# Tuning a two-helix minibinder against an SRPBCC domain

The starting design is a 66-residue minibinder whose two helices lie against the strands, loops and helices of an SRPBCC domain-containing protein from Peribacillus frigoritolerans. All structures and binding effects here are computed, and none has been tested experimentally.

Target: MTEQLIVRDEILIEANSQKVWEVLTKPKYVAEWDELPENYPNEDMTEGSKVIWELPNGGQSITKIIRAVVQKELKIALNVSNWEVRPNEGDVAYNYQLKEKGDSTLLRIEIGDFS

Starting design: MKEEVEELNKEELKIINKAFREALSRTFKKNNKYPIEYAKIILKLKKEFIKELIKKLKKKKKKKRR

Each mutant is built on and compared with the baseline, the best design so far. Residues belong to the binder unless marked as the target's.

## Mutant 1

Problem: What does L43S+K46A+I54Q do in helix 2?

Solution: Predicted binding is far weaker, with no reliable placement. In the baseline, L43 meets target V7, I109 and I111, K46 pairs with target D34, and I54 meets target I13, V20 and V23. Lost charge pairing or polar groups on greasy surfaces could be responsible.

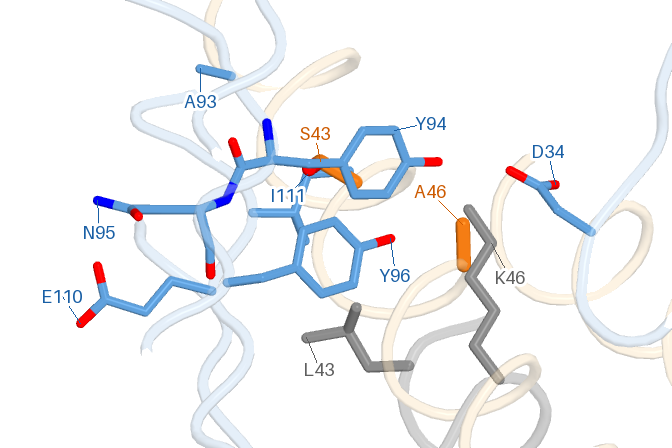
L43S+K46A on the earlier pose near target D34, Y94 and I111, with old side chains gray, new ones orange and target residues blue. In every panel, a dashed line is a polar contact in that particular model; a bond that most other predictions lack is treated as absent in the text.

## Mutant 2

Problem: How does F28A+K44R compare?

Solution: Predicted binding is about unchanged, so the baseline stays. A28 gives up phenylalanine's contact with target W83, and R44 loses a marginal one with target D9. Neither seems essential here.

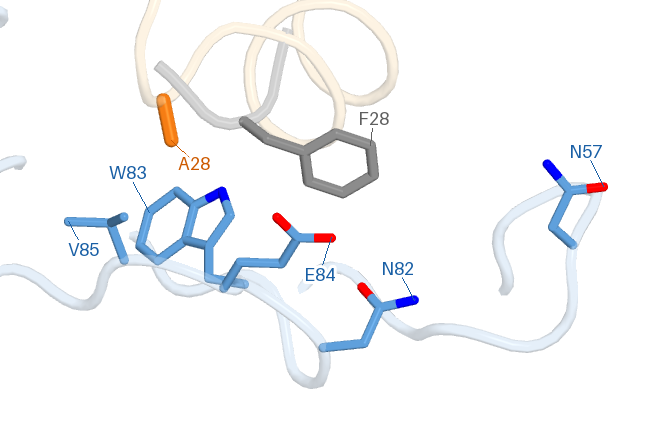
F28A near target N82, W83 and E84.

## Mutant 3

Problem: What follows from K30T+I54D?

Solution: The calculation strongly disfavors it and finds no dependable pose. K30 had touched target S115. The likelier culprit is D54, since burying a charge against target I13, V20 and V23 would be costly.

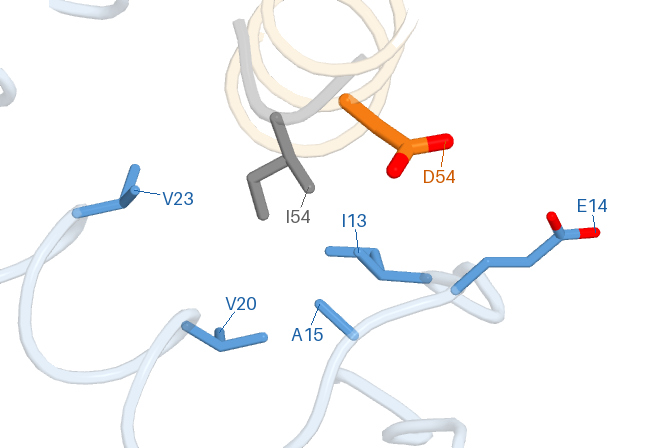
I54D on the earlier pose beside target I13, V20 and V23.

## Mutant 4

Problem: How does S25H+L43K+K51I fare?

Solution: It is computed to be very unfavorable, and its placement is uncertain. Lysine at 43 would bring charge to target I109 and I111, though enlarging S25 near target N57 or changing K51 beside target I11 may also matter.

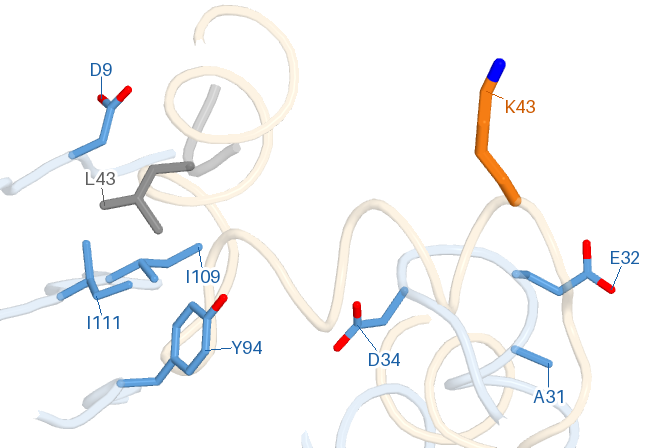
L43K on the earlier pose near target D9, I109 and I111.

## Mutant 5

Problem: What about F28P+I36E+L53F?

Solution: The calculation has no real preference, and the baseline stands. P28 leaves target W83, while E36 keeps target F114 but loses target L5. F53 meets target V23, Y29 and E32 as leucine did, suggesting room for a ring.

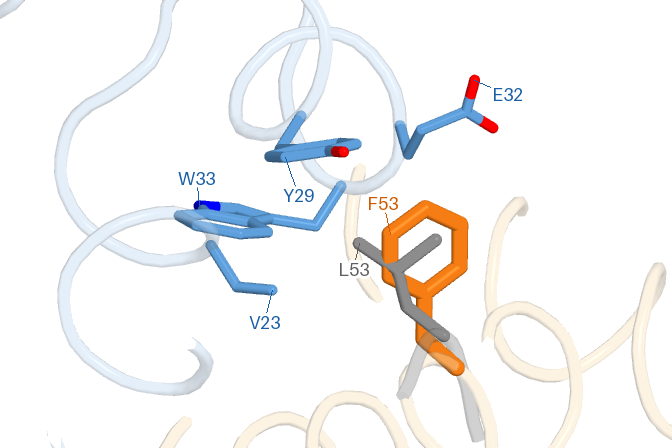
L53F beside target V23, Y29 and E32.

## Mutant 6

Problem: What does N17K+K29R+K58Q change?

Solution: Predicted binding is stronger, making this the new baseline. At 17, a hydrogen bond to target D34 becomes a salt bridge, plausibly suiting this acidic loop. R29 gains a hydrogen bond to the target's S115 backbone, and Q58 preserves one to its E14 backbone. No single mutation can be credited.

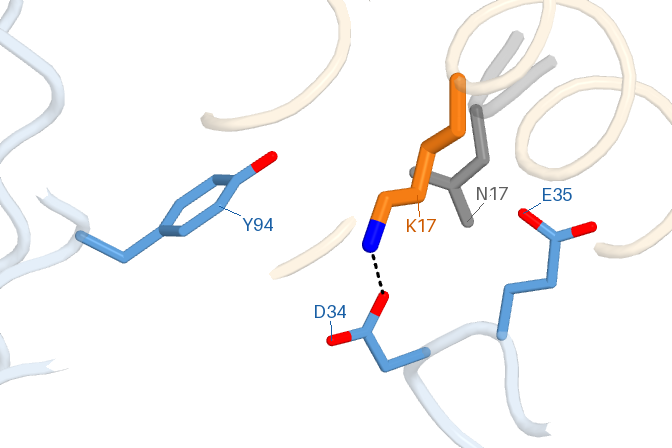
N17K near target D34, E35 and Y94.

## Mutant 7

Problem: In helix 1, what does F20D+L24I+F28K do?

Solution: The calculation disfavors it. D20 loses target L78 and F114, I24 retains only target V80, and K28 leaves target W83, V92 and F114. Uncovering this hydrophobic patch probably explains the decline.

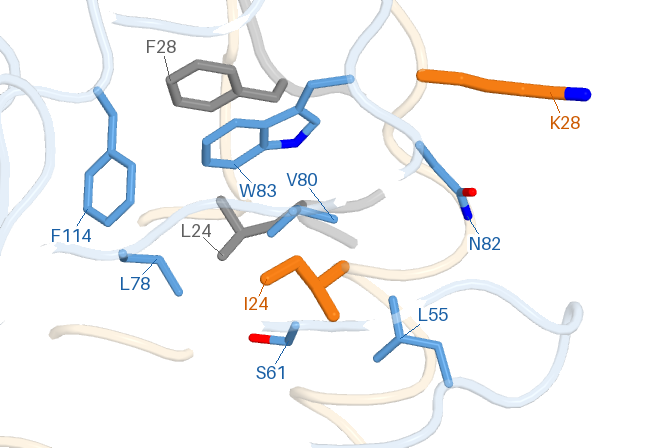
L24I+F28K near target V80, W83 and F114.

## Mutant 8

Problem: How does L24M+L43K+K47T compare?

Solution: Predicted binding is much weaker, without a trustworthy pose. Lysine again faces the hydrophobic strands at 43, threonine cannot preserve K47's salt bridge to target D9, and methionine may fit differently against target W83.

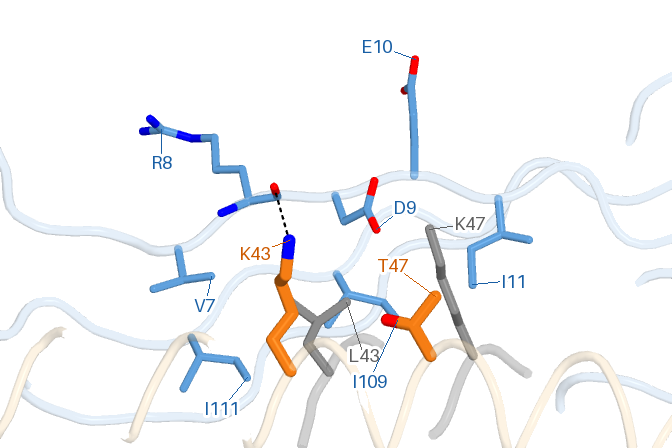
L43K+K47T on the earlier pose near target D9, I11 and I109.

## Mutant 9

Problem: What comes of L24Y+R29H+K46R?

Solution: It is computed to be unfavorable. Y24 stays in the hydrophobic patch but loses leucine's backbone hydrogen bond to target W83, and H29 loses target S115. R46 still pairs with target D34, so the lost hydrogen bonds seem likelier causes.

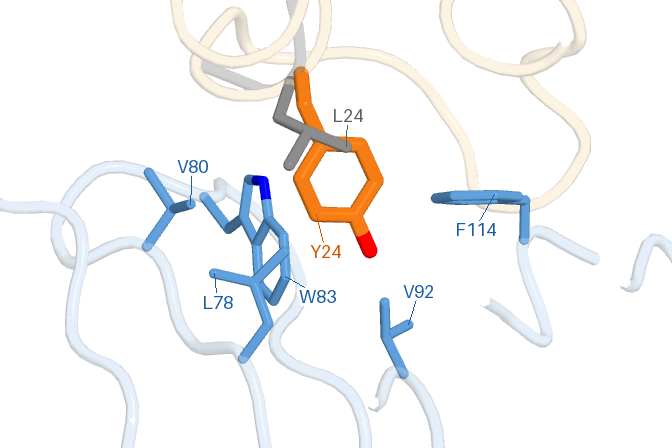
Position 24 as tyrosine (L24Y) among target L78, W83, V92 and F114.

## Mutant 10

Problem: What is the effect of K14I+R29K?

Solution: Predicted binding is weaker. Position 14 shifts from target E35 to D34, and K29 trades the bond to target S115 for a salt bridge with target E84. R21 loses its pairing with target E35 as K18 gains one. New salt bridges evidently need not bring a net gain.

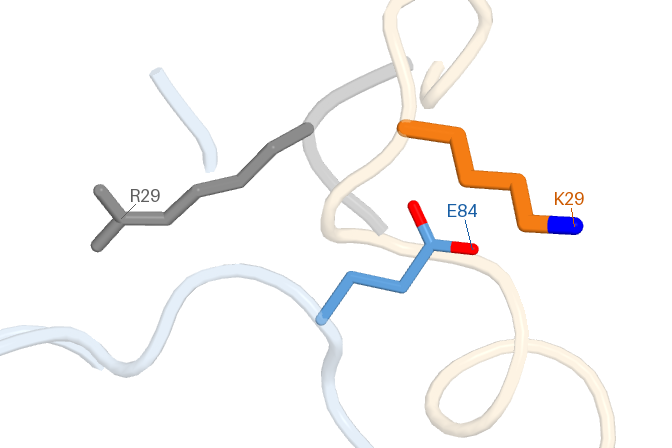
R29K near target E84, with the old binder laid onto the new pose.

## Mutant 11

Problem: How does S25K+P35I fare?

Solution: The calculation rates it about level, so it is not kept. K25 rests against target N82, which serine grazed, and I35 meets target F114 as proline did. Lost contacts with target W53 and P56 may offset K17's new pairing with target E35.

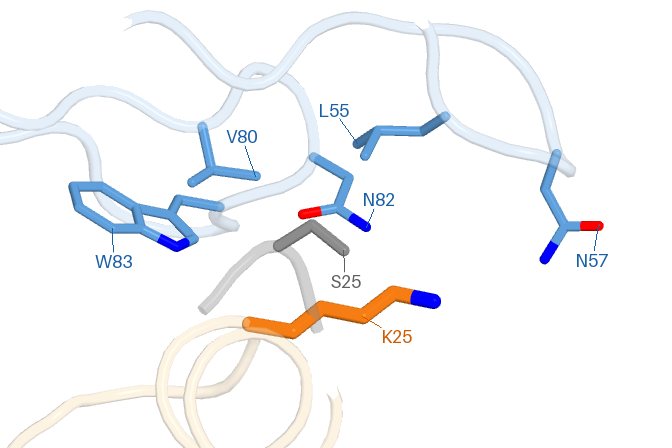
S25K near target N57, N82 and W83.

## Mutant 12

Problem: In helix 2, what does N32P+L43A do?

Solution: The calculation favors it, and it becomes the baseline. The contacts do not readily explain why: P32 only brushes target L5, and A43 loosens leucine's hold on the strands, although F20 gains target Y94. Proline may suit the helix's start, and position 43 apparently needs little bulk.

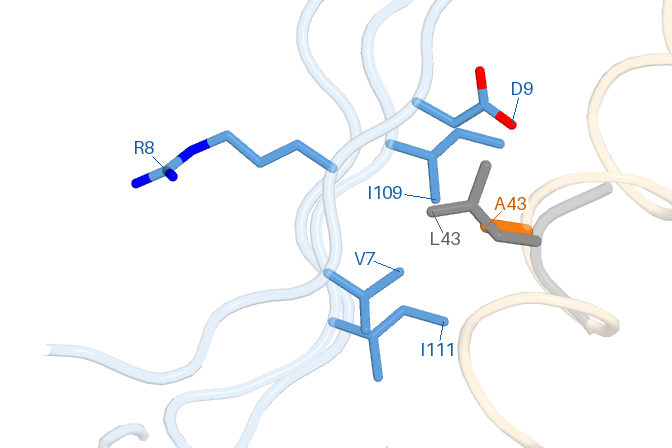
L43A facing target V7, I109 and I111.

## Mutant 13

Problem: What follows from F20L+F28M+K40Y?

Solution: It is computed to be highly unfavorable, with no settled pose. Both phenylalanines beside target F114 disappear, and tyrosine replaces lysine against target V7. Earlier mutants tolerated losing F28, so suspicion falls more on F20L or K40Y.

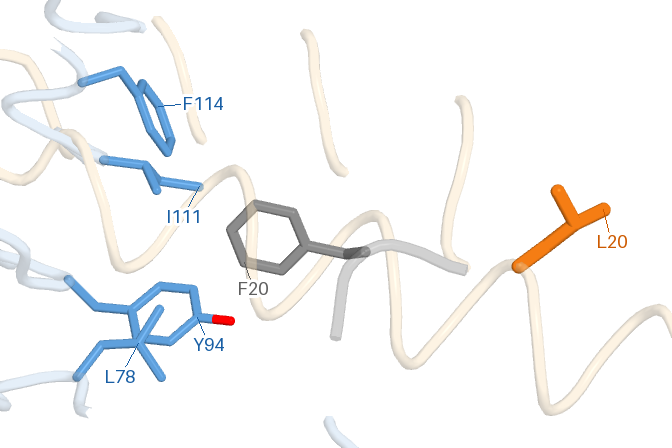
F20L on the earlier pose among target L78, Y94 and F114.

## Mutant 14

Problem: What about K17H+K40E?

Solution: The calculation disfavors this pair. Mostly neutral histidine reduces the salt bridge with target D34 to a hydrogen bond. E40 still touches target V7, but its negative charge may suit this acidic target poorly.

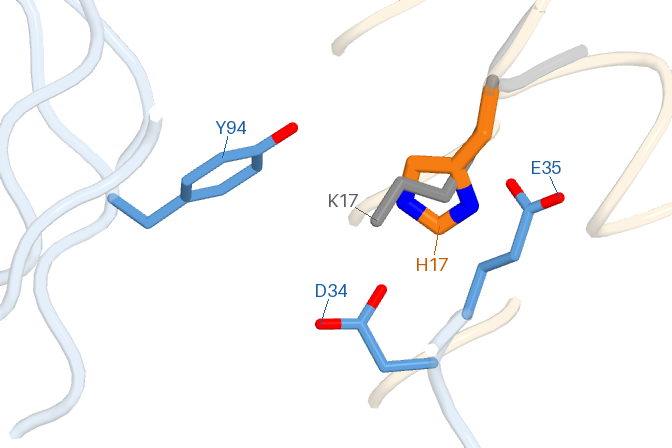
K17H near target D34 and E35.

## Mutant 15

Problem: How does F20N+F49W+I50L compare?

Solution: Predicted binding is far weaker. W49 and L50 keep contact with target W33, though L50 trades target L107 for target V23 and L24. Polar N20 leaves target L78 and F114 and only skims target Y94, probably the larger loss.

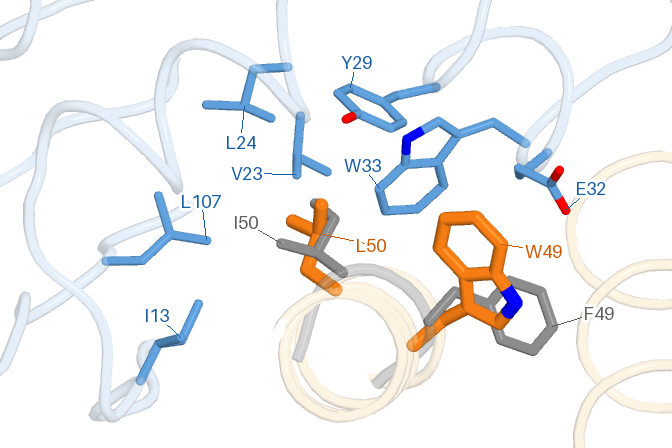
I50L+F49W near target V23, W33 and L107.

## Mutant 16

Problem: What does N9L+I36M+L53F change?

Solution: It is computed to be favorable and becomes the baseline. Flexible M36 keeps target L5 and F114 and adds target I6 and V7, a plausible source of the gain. F53 keeps leucine's partners, and position 9 has no lasting target contact before or after.

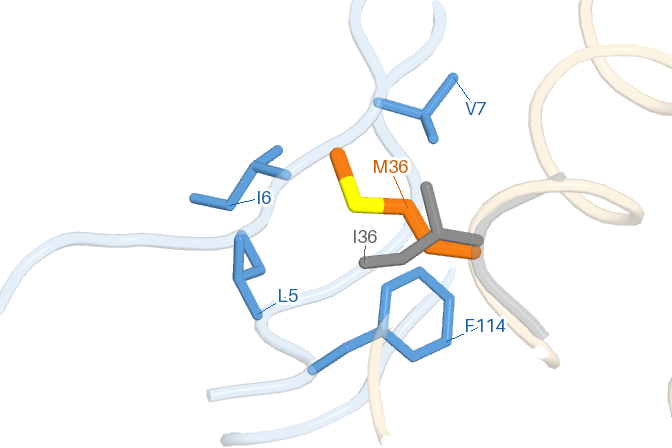
I36M beside target L5, I6, V7 and F114.

## What the predictions favor

Mutant 16 is the best overall, carrying N9L+N17K+K29R+N32P+I36M+L43A+L53F+K58Q. Its modeled interface is confident, and predicted binding is far stronger than at the start.

Final design: MKEEVEELLKEELKIIKKAFREALSRTFRKNPKYPMEYAKIIAKLKKEFIKEFIKKLQKKKKKKRR

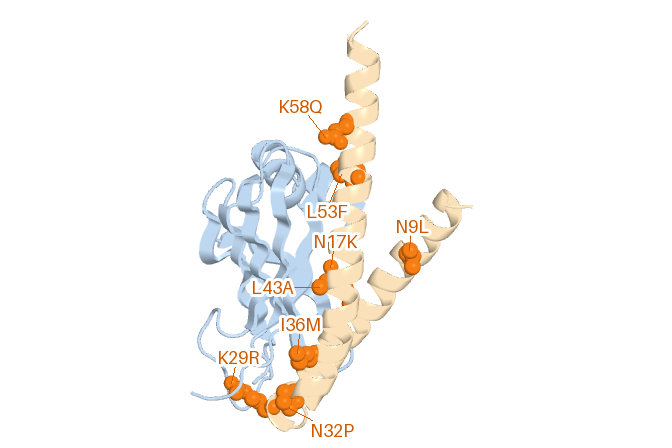
The final complex, with the target pale blue, the binder pale orange and changed side chains as orange spheres.

The predictions favor covering the target's hydrophobic patches. F20 and L24 serve its L78 and F114 region, M36 its N-terminal stretch, F49 and I50 its W33, and F53 and I54 its V23 region. Small, nonpolar alanine suffices at 43.

They also favor positive charges at 17 and 46 for target D34 and at 47 for target D9, plus arginine at 29, which finally bonds to the target's V85 backbone. Positions 25, 28 and 35 appear more forgiving.

Avoid replacing F20 or L24, putting polar or charged residues at 43 or 54, or removing those salt bridges. Each occurred only in disfavored mutants, though always alongside other mutations, so individual effects remain inferred.